# Swaps in a minibinder against a bS18 alanine N-acetyltransferase

The target was [ribosomal protein bS18]-alanine N-acetyltransferase from a Clostridia bacterium.

Target sequence: MIQTVPFAPEHAVKAAALERICFSAPWSETELLASSALPNAIYISALCDGEFSGYAGMYTVQDEGEINNIAVFPDLRRRGVGGALVRALCDAGRAAGLRRLTLEVRASNGAALSLYEKNGFYRVGLRRGYYTAPKEDAVLLDKDL

Starting binder: MELSEEFFDEFLELLREFRREFPDSPIFADKNFYRRLMRALALFMKDPSPEKEERVLSLLERLKEVDPEYAERLIRMFREYIEDISEYYRSQ

Predicted starting complex, target first:
């Protein structure tokens, strides 16, 4: 059973471990706790059978949410955890009165593109050379709430 | 509204305006820069110190490469926040 809950301090150790798997410049436990506690941060954890399985985060700016992260442990990615996180961000955004969610995805990341599009996001543009290491274009995606 | 909440809302709004005016800037095209700035702000706002203050300022100074006027506005906003929280603690 996949459950989504607000990101909490007890999730930070595993979230930091996940950062080291997923990102070239991973955030530490301390940095995750600080960032998730910012006034306009909305961070959500996914629990799979009670176990921390992933997290997602966004920052609100006026009536829009800018999704900055979604990460799921690799061996759990095919169990619907990513979709649950995306839907939870949308639900939290609606509850917060947001009009739109936005994000960027590496153009080569077909799995992430498919995930977001299946959840009602649509492509709005391309930003050339947006990513580094390696250099890569970003696909820009929006969803109206 | 808390001092930190008011500051952060206004800061992010100005930063978003700046990013939208210069969408192709190499600095704004670098997702790692954004993550570094947010991380530095989060650490400062959680537990202020001169070291963390300087870390934030150094990242904001780099934004002058994109546009000195917007960068100066962000720097002034951050410094006003520092002054506000300093006065708050002295009045306690």
């Amino acid at each position: 059973m996949i459950q989504t809950v607000p990101f909490a301090p007890e999730h930070a150790v595993k979230a930091a471990a996940l950062e080291r798997i997923c990102f070239s410049a991973p955030w530490s436990e301390t940095e995750l706790l600080a960032s998730s506690a910012l006034p306009n941060a909305i961070y959500i954890s996914a629990l799979c059978d009670g176990e921390f399985s992933g997290y997602a985060g966004m920052y609100t700016v006026q009536d829009e949410g800018e999704i900055n992260n979604i990460a799921v442990f690799p061996d759990l990615r095919r169990r619907g955890v990513g979709g649950a996180l995306v839907r939870a961000l949308c639900d939290a955004g609606r509850a917060a009165g947001l009009r739109r969610l936005t994000l960027e995805v590496r153009a080569s990341n077909g799995a992430a593109l498919s995930l977001y599009e299946k959840n009602g996001f649509y492509r709005v543009g391309l930003r050339r050379g947006y990513y580094t290491a390696p250099k890569e274009d970003a696909v820009l995606l929006d969803k109206d709430l | 509204m808390e001092l930190s909440e008011e500051f952060f809302d206004e800061f992010l709004e100005l930063l978003r305006e700046f990013r939208r005016e210069f969408p192709d800037s190499p600095i704004f095209a670098d997702k790692n820069f954004y993550r570094r700035l947010m991380r530095a702000l989060a650490l400062f706002m959680k537990d202020p110190s001169p070291e963390k203050e300087e870390r934030v300022l150094s990242l904001l100074e780099r934004l002058k490469e994109v546009d000195p006027e917007y960068a100066e506005r962000l720097i002034r906003m951050f410094r006003e926040y520092i002054e506000d929280i300093s006065e708050y603690y002295r009045s306690q």

All structures and outcomes here were computed, and none was measured experimentally.

## A42W/L43Y

Against the starting design, the predicted outcome for A42W/L43Y was a large loss. In the binder's second helix, Ala42 had nestled against target Ala34, Ser35 and Leu38, and Leu43 against Glu31. The variant could not be placed reliably, perhaps because the aromatic rings needed more room than this surface offered.

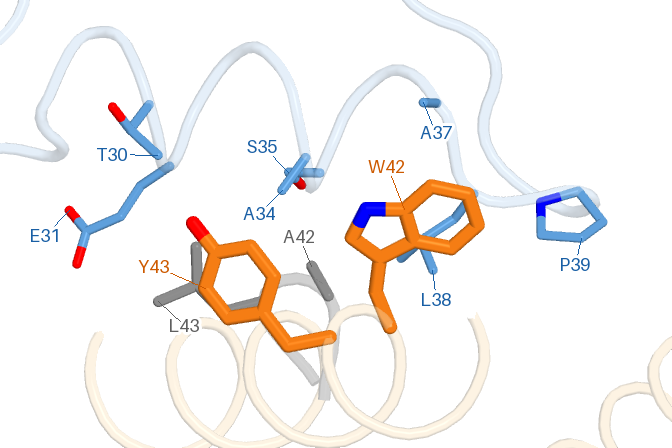
A42W/L43Y near target Glu31, Ala34, Ser35 and Leu38, with old side chains gray, new ones orange and target residues blue. The close-ups each come from a single predicted structure, whose polar contacts are dashed; the text goes by what most predictions agree on, which may be fewer bonds.

## P23A

P23A was likely an improvement, and it became the best design so far. Proline and alanine at this loop position both only grazed target Arg127. Farther along, binder Ala29 left target Tyr130, while binder Asp30 gained backbone hydrogen bonds with Tyr130 and Thr132 and packed against Tyr131. Removing the rigid proline may have let the loop settle differently.

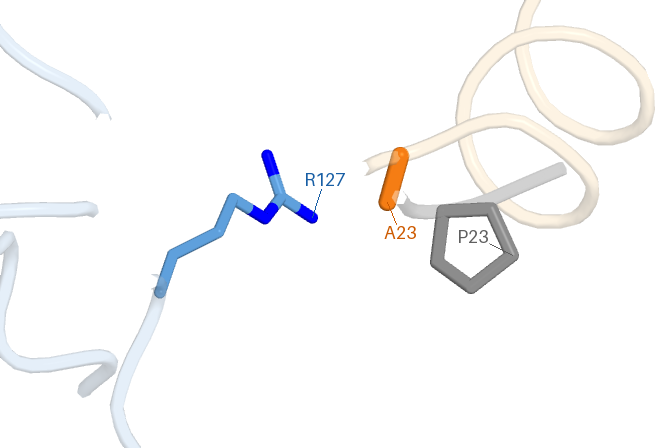
P23A beside target Arg127.

## M38K/A42I

According to the model, M38K/A42I likely weakened binding greatly. In the second helix, Met38 had rested on target Tyr59, and Ala42 on Ala34, Ser35 and Leu38. No trustworthy pose emerged. Burying a charge or crowding the alanine's site could each have been responsible.

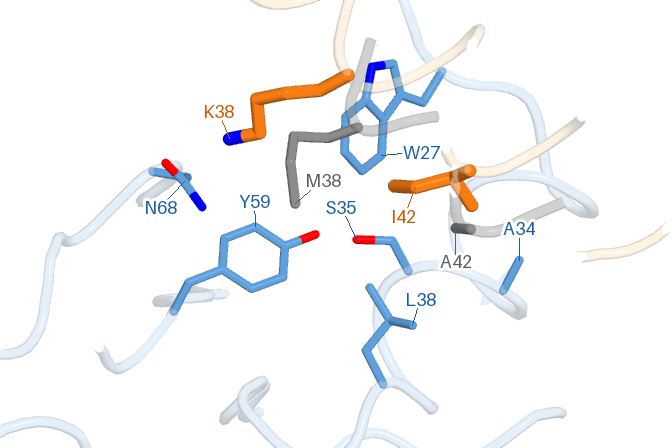
M38K/A42I near target Ala34, Ser35, Leu38 and Tyr59.

## E5Y/Y34Q

With E5Y/Y34Q, predicted affinity fell. In the first helix, Tyr5 touched target Asn40 as well as Pro39, which the glutamate had already reached. In the second, Gln34 hydrogen-bonded to target Tyr130, replacing a tyrosine with only glancing contacts. Binder Asp30, however, lost its hold on target Tyr130 through Thr132, which may have outweighed the additions.

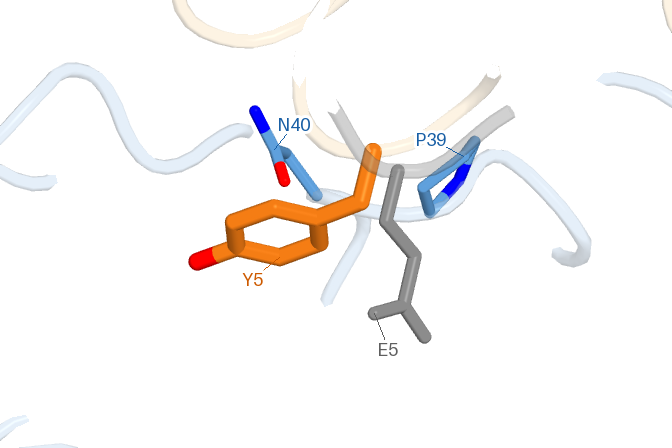
E5Y beside target Pro39 and Asn40.

## R16E

The prediction for R16E was a major setback. From the first helix, Arg16 had packed against target Val61 and Glu66, hydrogen-bonded to Gln62 and formed a salt bridge with Glu64. The variant had no dependable pose, probably because this acidic patch repelled the glutamate.

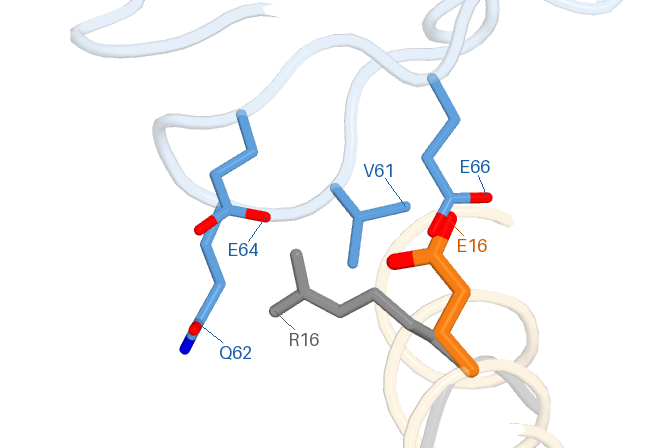
R16E laid onto the earlier design's pose, near target Val61, Gln62, Glu64 and Glu66.

## A29R/M45Y

Compared with the best design so far, A29R/M45Y was a predicted gain, and both swaps were kept. In the loop, Arg29 lay against target Tyr130, which alanine had only brushed. In the second helix, Tyr45 covered target Leu38 and Pro39, where methionine had reached just Leu38. Either larger side chain may have helped by burying more surface, although some contacts elsewhere disappeared, including binder Glu5 with target Pro39.

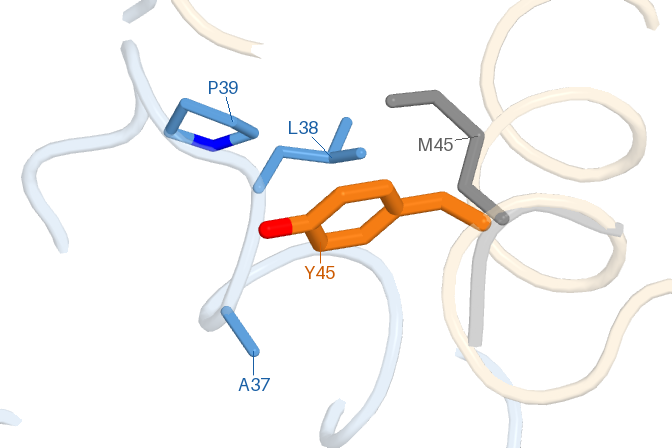
M45Y beside target Ala37, Leu38 and Pro39.

## L12M/R39K

L12M/R39K was likely an improvement, and it became the best design so far. In the first helix, Met12 packed against target Val61, whereas leucine had been touching Asn40. In the second, Lys39 preserved arginine's packing on target Trp27 and its salt bridge with Glu31. Methionine's nonpolar partner offered a plausible explanation, but neither swap was tested alone.

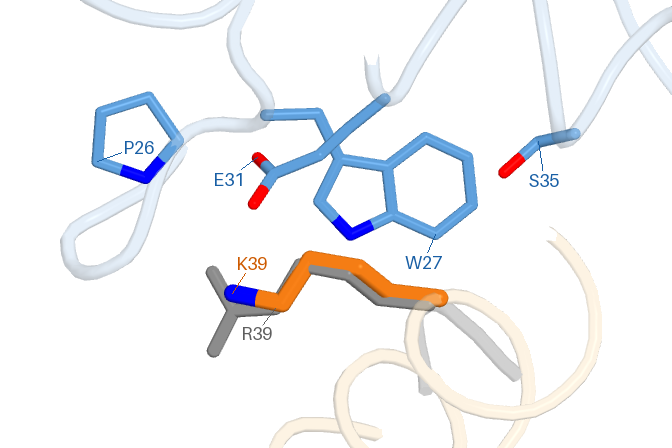
R39K near target Trp27 and Glu31.

## S4V/E13N

The model suggested that S4V/E13N diminished binding. Both swaps lay in the first helix. Val4 made firmer contact with target Pro39 than serine had, but the shorter Asn13 touched target Gln62 without glutamate's hydrogen bond. Binder Asp30 also lost its contacts with target Tyr130 through Thr132, so the cost may not have been purely local.

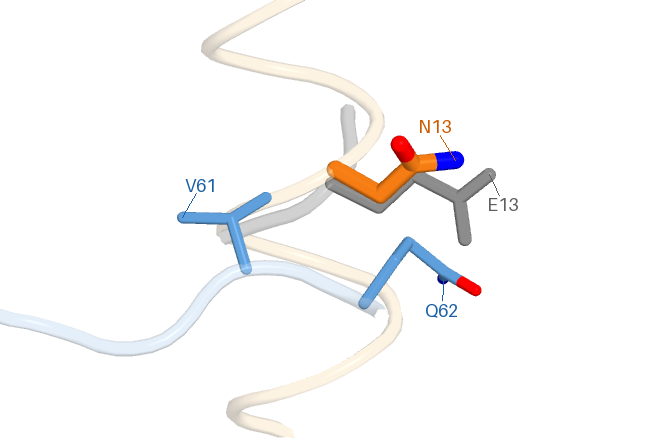
E13N beside target Val61 and Gln62.

## K39R/Y45Q

With K39R/Y45Q, the binder's modelled affinity dropped. Arg39, restored in the second helix, met target Trp27 and Glu31 as lysine had. Gln45 kept target Leu38 but gave up Pro39, and binder Asp30 stopped packing against target Thr132. The result fitted a preference for a ring at position 45, without isolating it.

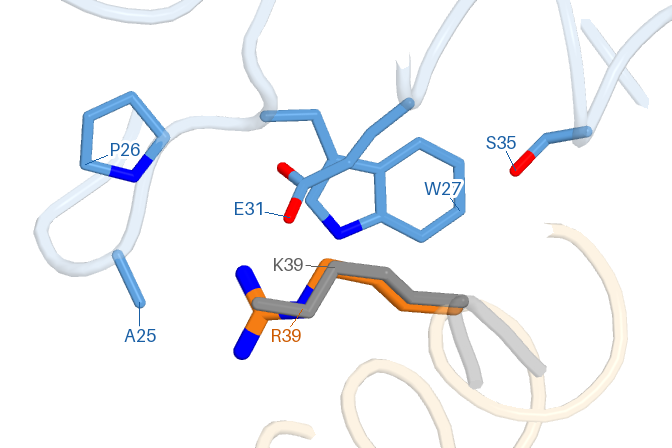
K39R near target Trp27 and Glu31.

## K31G/K46A

The prediction for K31G/K46A was a neutral change, and it was not kept. In the loop, Lys31 had formed a salt bridge with target Glu104 and a hydrogen bond to the Ile67 backbone. Glycine instead bonded through its backbone to target Tyr130. In the second helix, Ala46 lost most of lysine's contact with target Ala34, apparently at little cost.

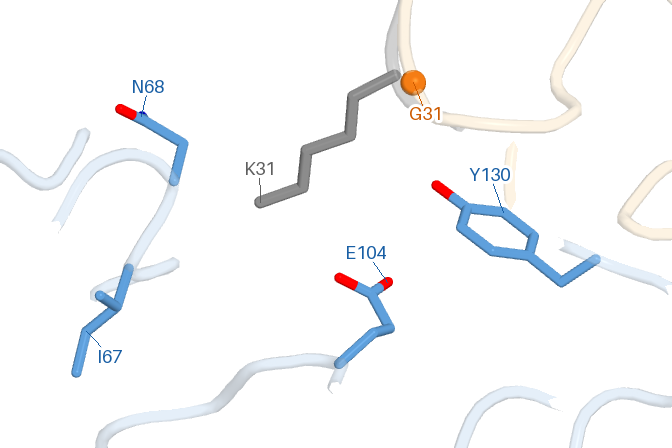
K31G near target Ile67, Glu104 and Tyr130.

## K31G/R35N

Against the best design so far, K31G/R35N was computed to be a wash. Gly31 made the same exchange of partners. In the second helix, Asn35 stayed on target Trp27 but lacked arginine's salt bridge with Glu19 and its packing on Phe23. Those contacts seemed dispensable, at least alongside Gly31.

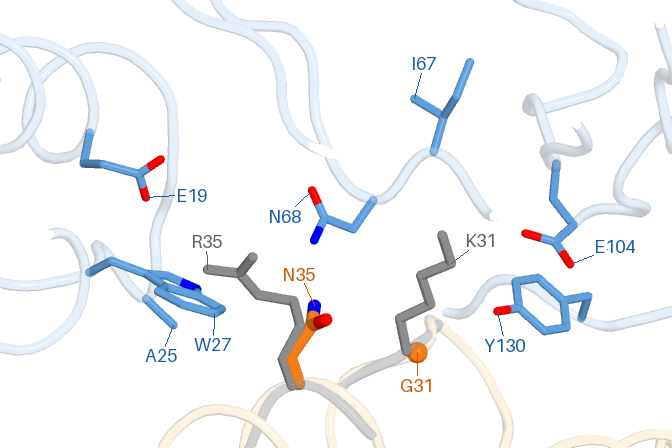
K31G/R35N near target Glu19, Trp27, Ile67, Glu104 and Tyr130.

## K31G

K31G alone was likely a wash, so Lys31 stayed. The new backbone bond to target Tyr130 may have offset the lost links to Ile67 and Glu104. The similar outcomes of all the Gly31 variants suggested that K46A and R35N had each mattered little.

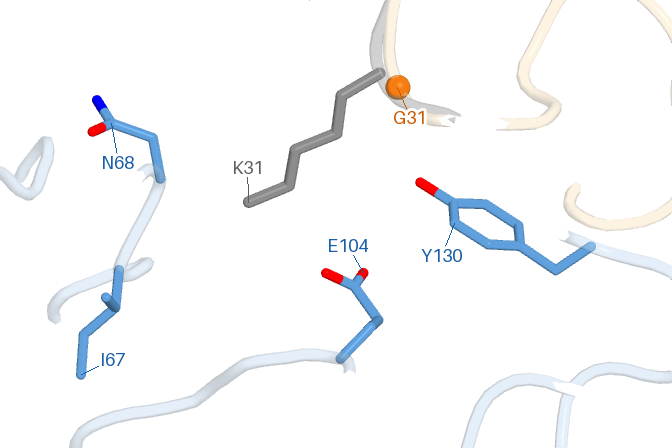
K31G near target Ile67, Asn68, Glu104 and Tyr130.

## D9E/R19F

By the model's account, D9E/R19F likely weakened binding. In the first helix, Asp9 had skimmed target Gln62 and Arg19 had formed a salt bridge with Glu66. Neither replacement made lasting contact. Binder Arg20 picked up Glu66, but a phenyl ring was probably a poor substitute for a positive charge beside this acidic strand.

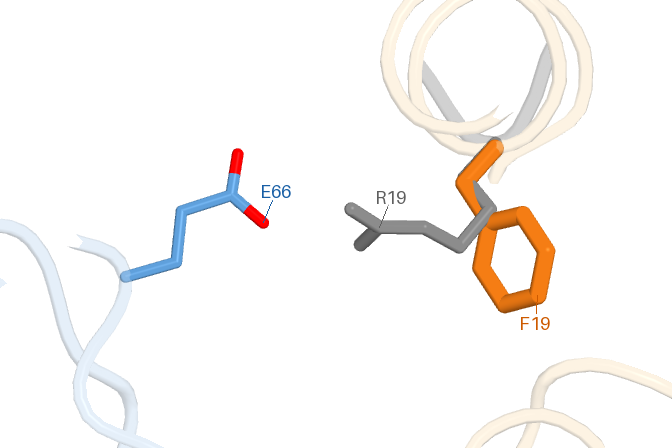
R19F near target Glu66.

## Y34R/M38F

With Y34R/M38F, expected affinity declined. In the second helix, Arg34 traded tyrosine's packing on target Tyr59 for a salt bridge with Glu66, while Phe38 met Tyr59 as methionine had. Binder Arg16 lost its bond to the target's Val61 backbone, and binder Asp30 slipped off Tyr130 and Tyr131. The new charge pair apparently could not make up for these losses.

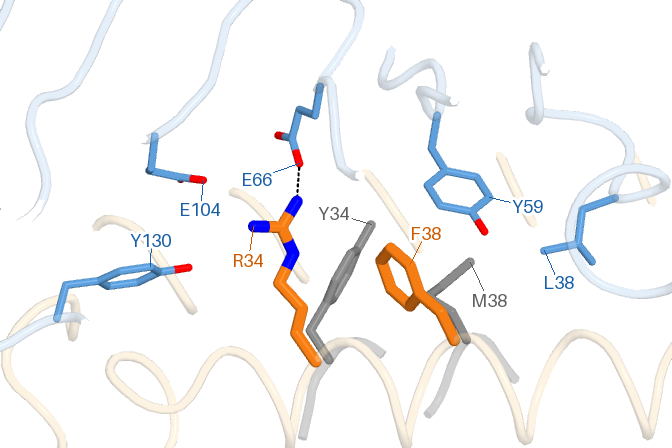
Y34R/M38F near target Tyr59, Glu66 and Tyr130.

## F28N/R35Q

The prediction for F28N/R35Q was a setback. Loop residue Phe28 had scarcely reached target Tyr130, and Asn28 bonded through its backbone to target Arg127. Gln35 kept target Trp27 but lost Glu19 and Phe23. Since Asn35 had been tolerated with those same losses, a shifted loop seemed the likelier cause. Binder Arg29 and Asp30 left target Tyr130, and binder Arg19 came close to the like-charged target Arg127.

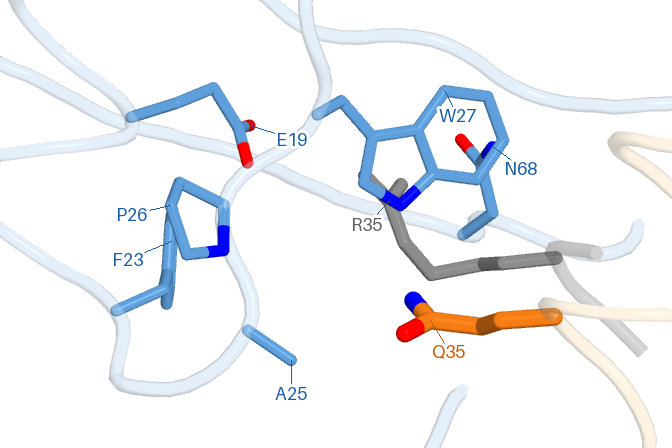
R35Q near target Glu19, Phe23 and Trp27.

## R20L/R29M

Relative to the best design so far, R20L/R29M was a large predicted loss. In the first helix, Leu20 gave up arginine's salt bridge with target Glu64 and found no stable partner. In the loop, Met29 only skirted target Arg127 through Tyr130. Binder Asp30 lost target Tyr130 and Tyr131, and binder Arg16 lost its bond to the target's Val61 backbone. Weakening both regions together may explain the size of the drop.

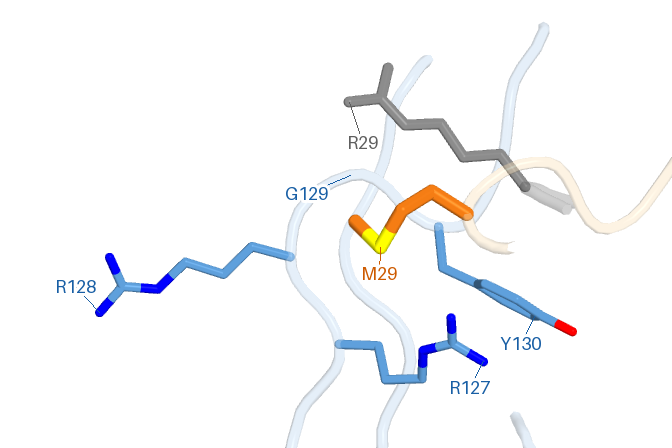
R29M near target Arg127, Arg128, Gly129 and Tyr130.

## The final design

The best design overall combined P23A, A29R/M45Y and L12M/R39K. It was predicted to bind far better than the starting design, with a confidently modelled interface.

Final binder: MELSEEFFDEFMELLREFRREFADSPIFRDKNFYRRLMKALALFYKDPSPEKEERVLSLLERLKEVDPEYAERLIRMFREYIEDISEYYRSQ

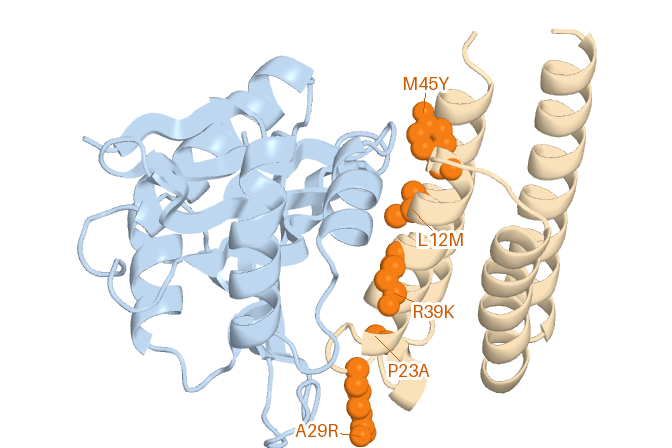
The final complex, with the target pale blue, the binder pale orange and side chains that differ from the start as orange spheres.

## What the target wants from a binder

The predictions favored positive charge facing target Glu64 and Glu66, supplied by binder Arg16, Arg19 and Arg20. The evidence was clearest at position 16, where an acid alone was enough to lose the pose. Variants with nonpolar residues at 19 or 20 also fared worse, though each carried another swap. Nearby, the best design placed Met12 on target Val61 and Glu13 in a hydrogen bond with Gln62.

Along the second helix, the predictions favored Tyr34 and Met38 against target Tyr59, Lys39 against Trp27 and Glu31, and a small Ala42 against Ala34, Ser35 and Leu38. Binder Tyr45 and Phe8 covered target Leu38 and Pro39 with aromatic rings. Both variants that enlarged position 42 lost their pose, making bulk there a risk, although it was never tested alone.

In the loop, the predictions favored alanine over proline at 23, with Arg29 on target Tyr130 and Asp30 lying along Tyr130 through Thr132. Positions 31, 35 and 46 tolerated the smaller glycine, asparagine and alanine, respectively. The recurring thing to avoid was dislodging Asp30: every variant seen to lose its backbone bond with target Tyr130 was predicted to bind worse, even when it gained contacts elsewhere.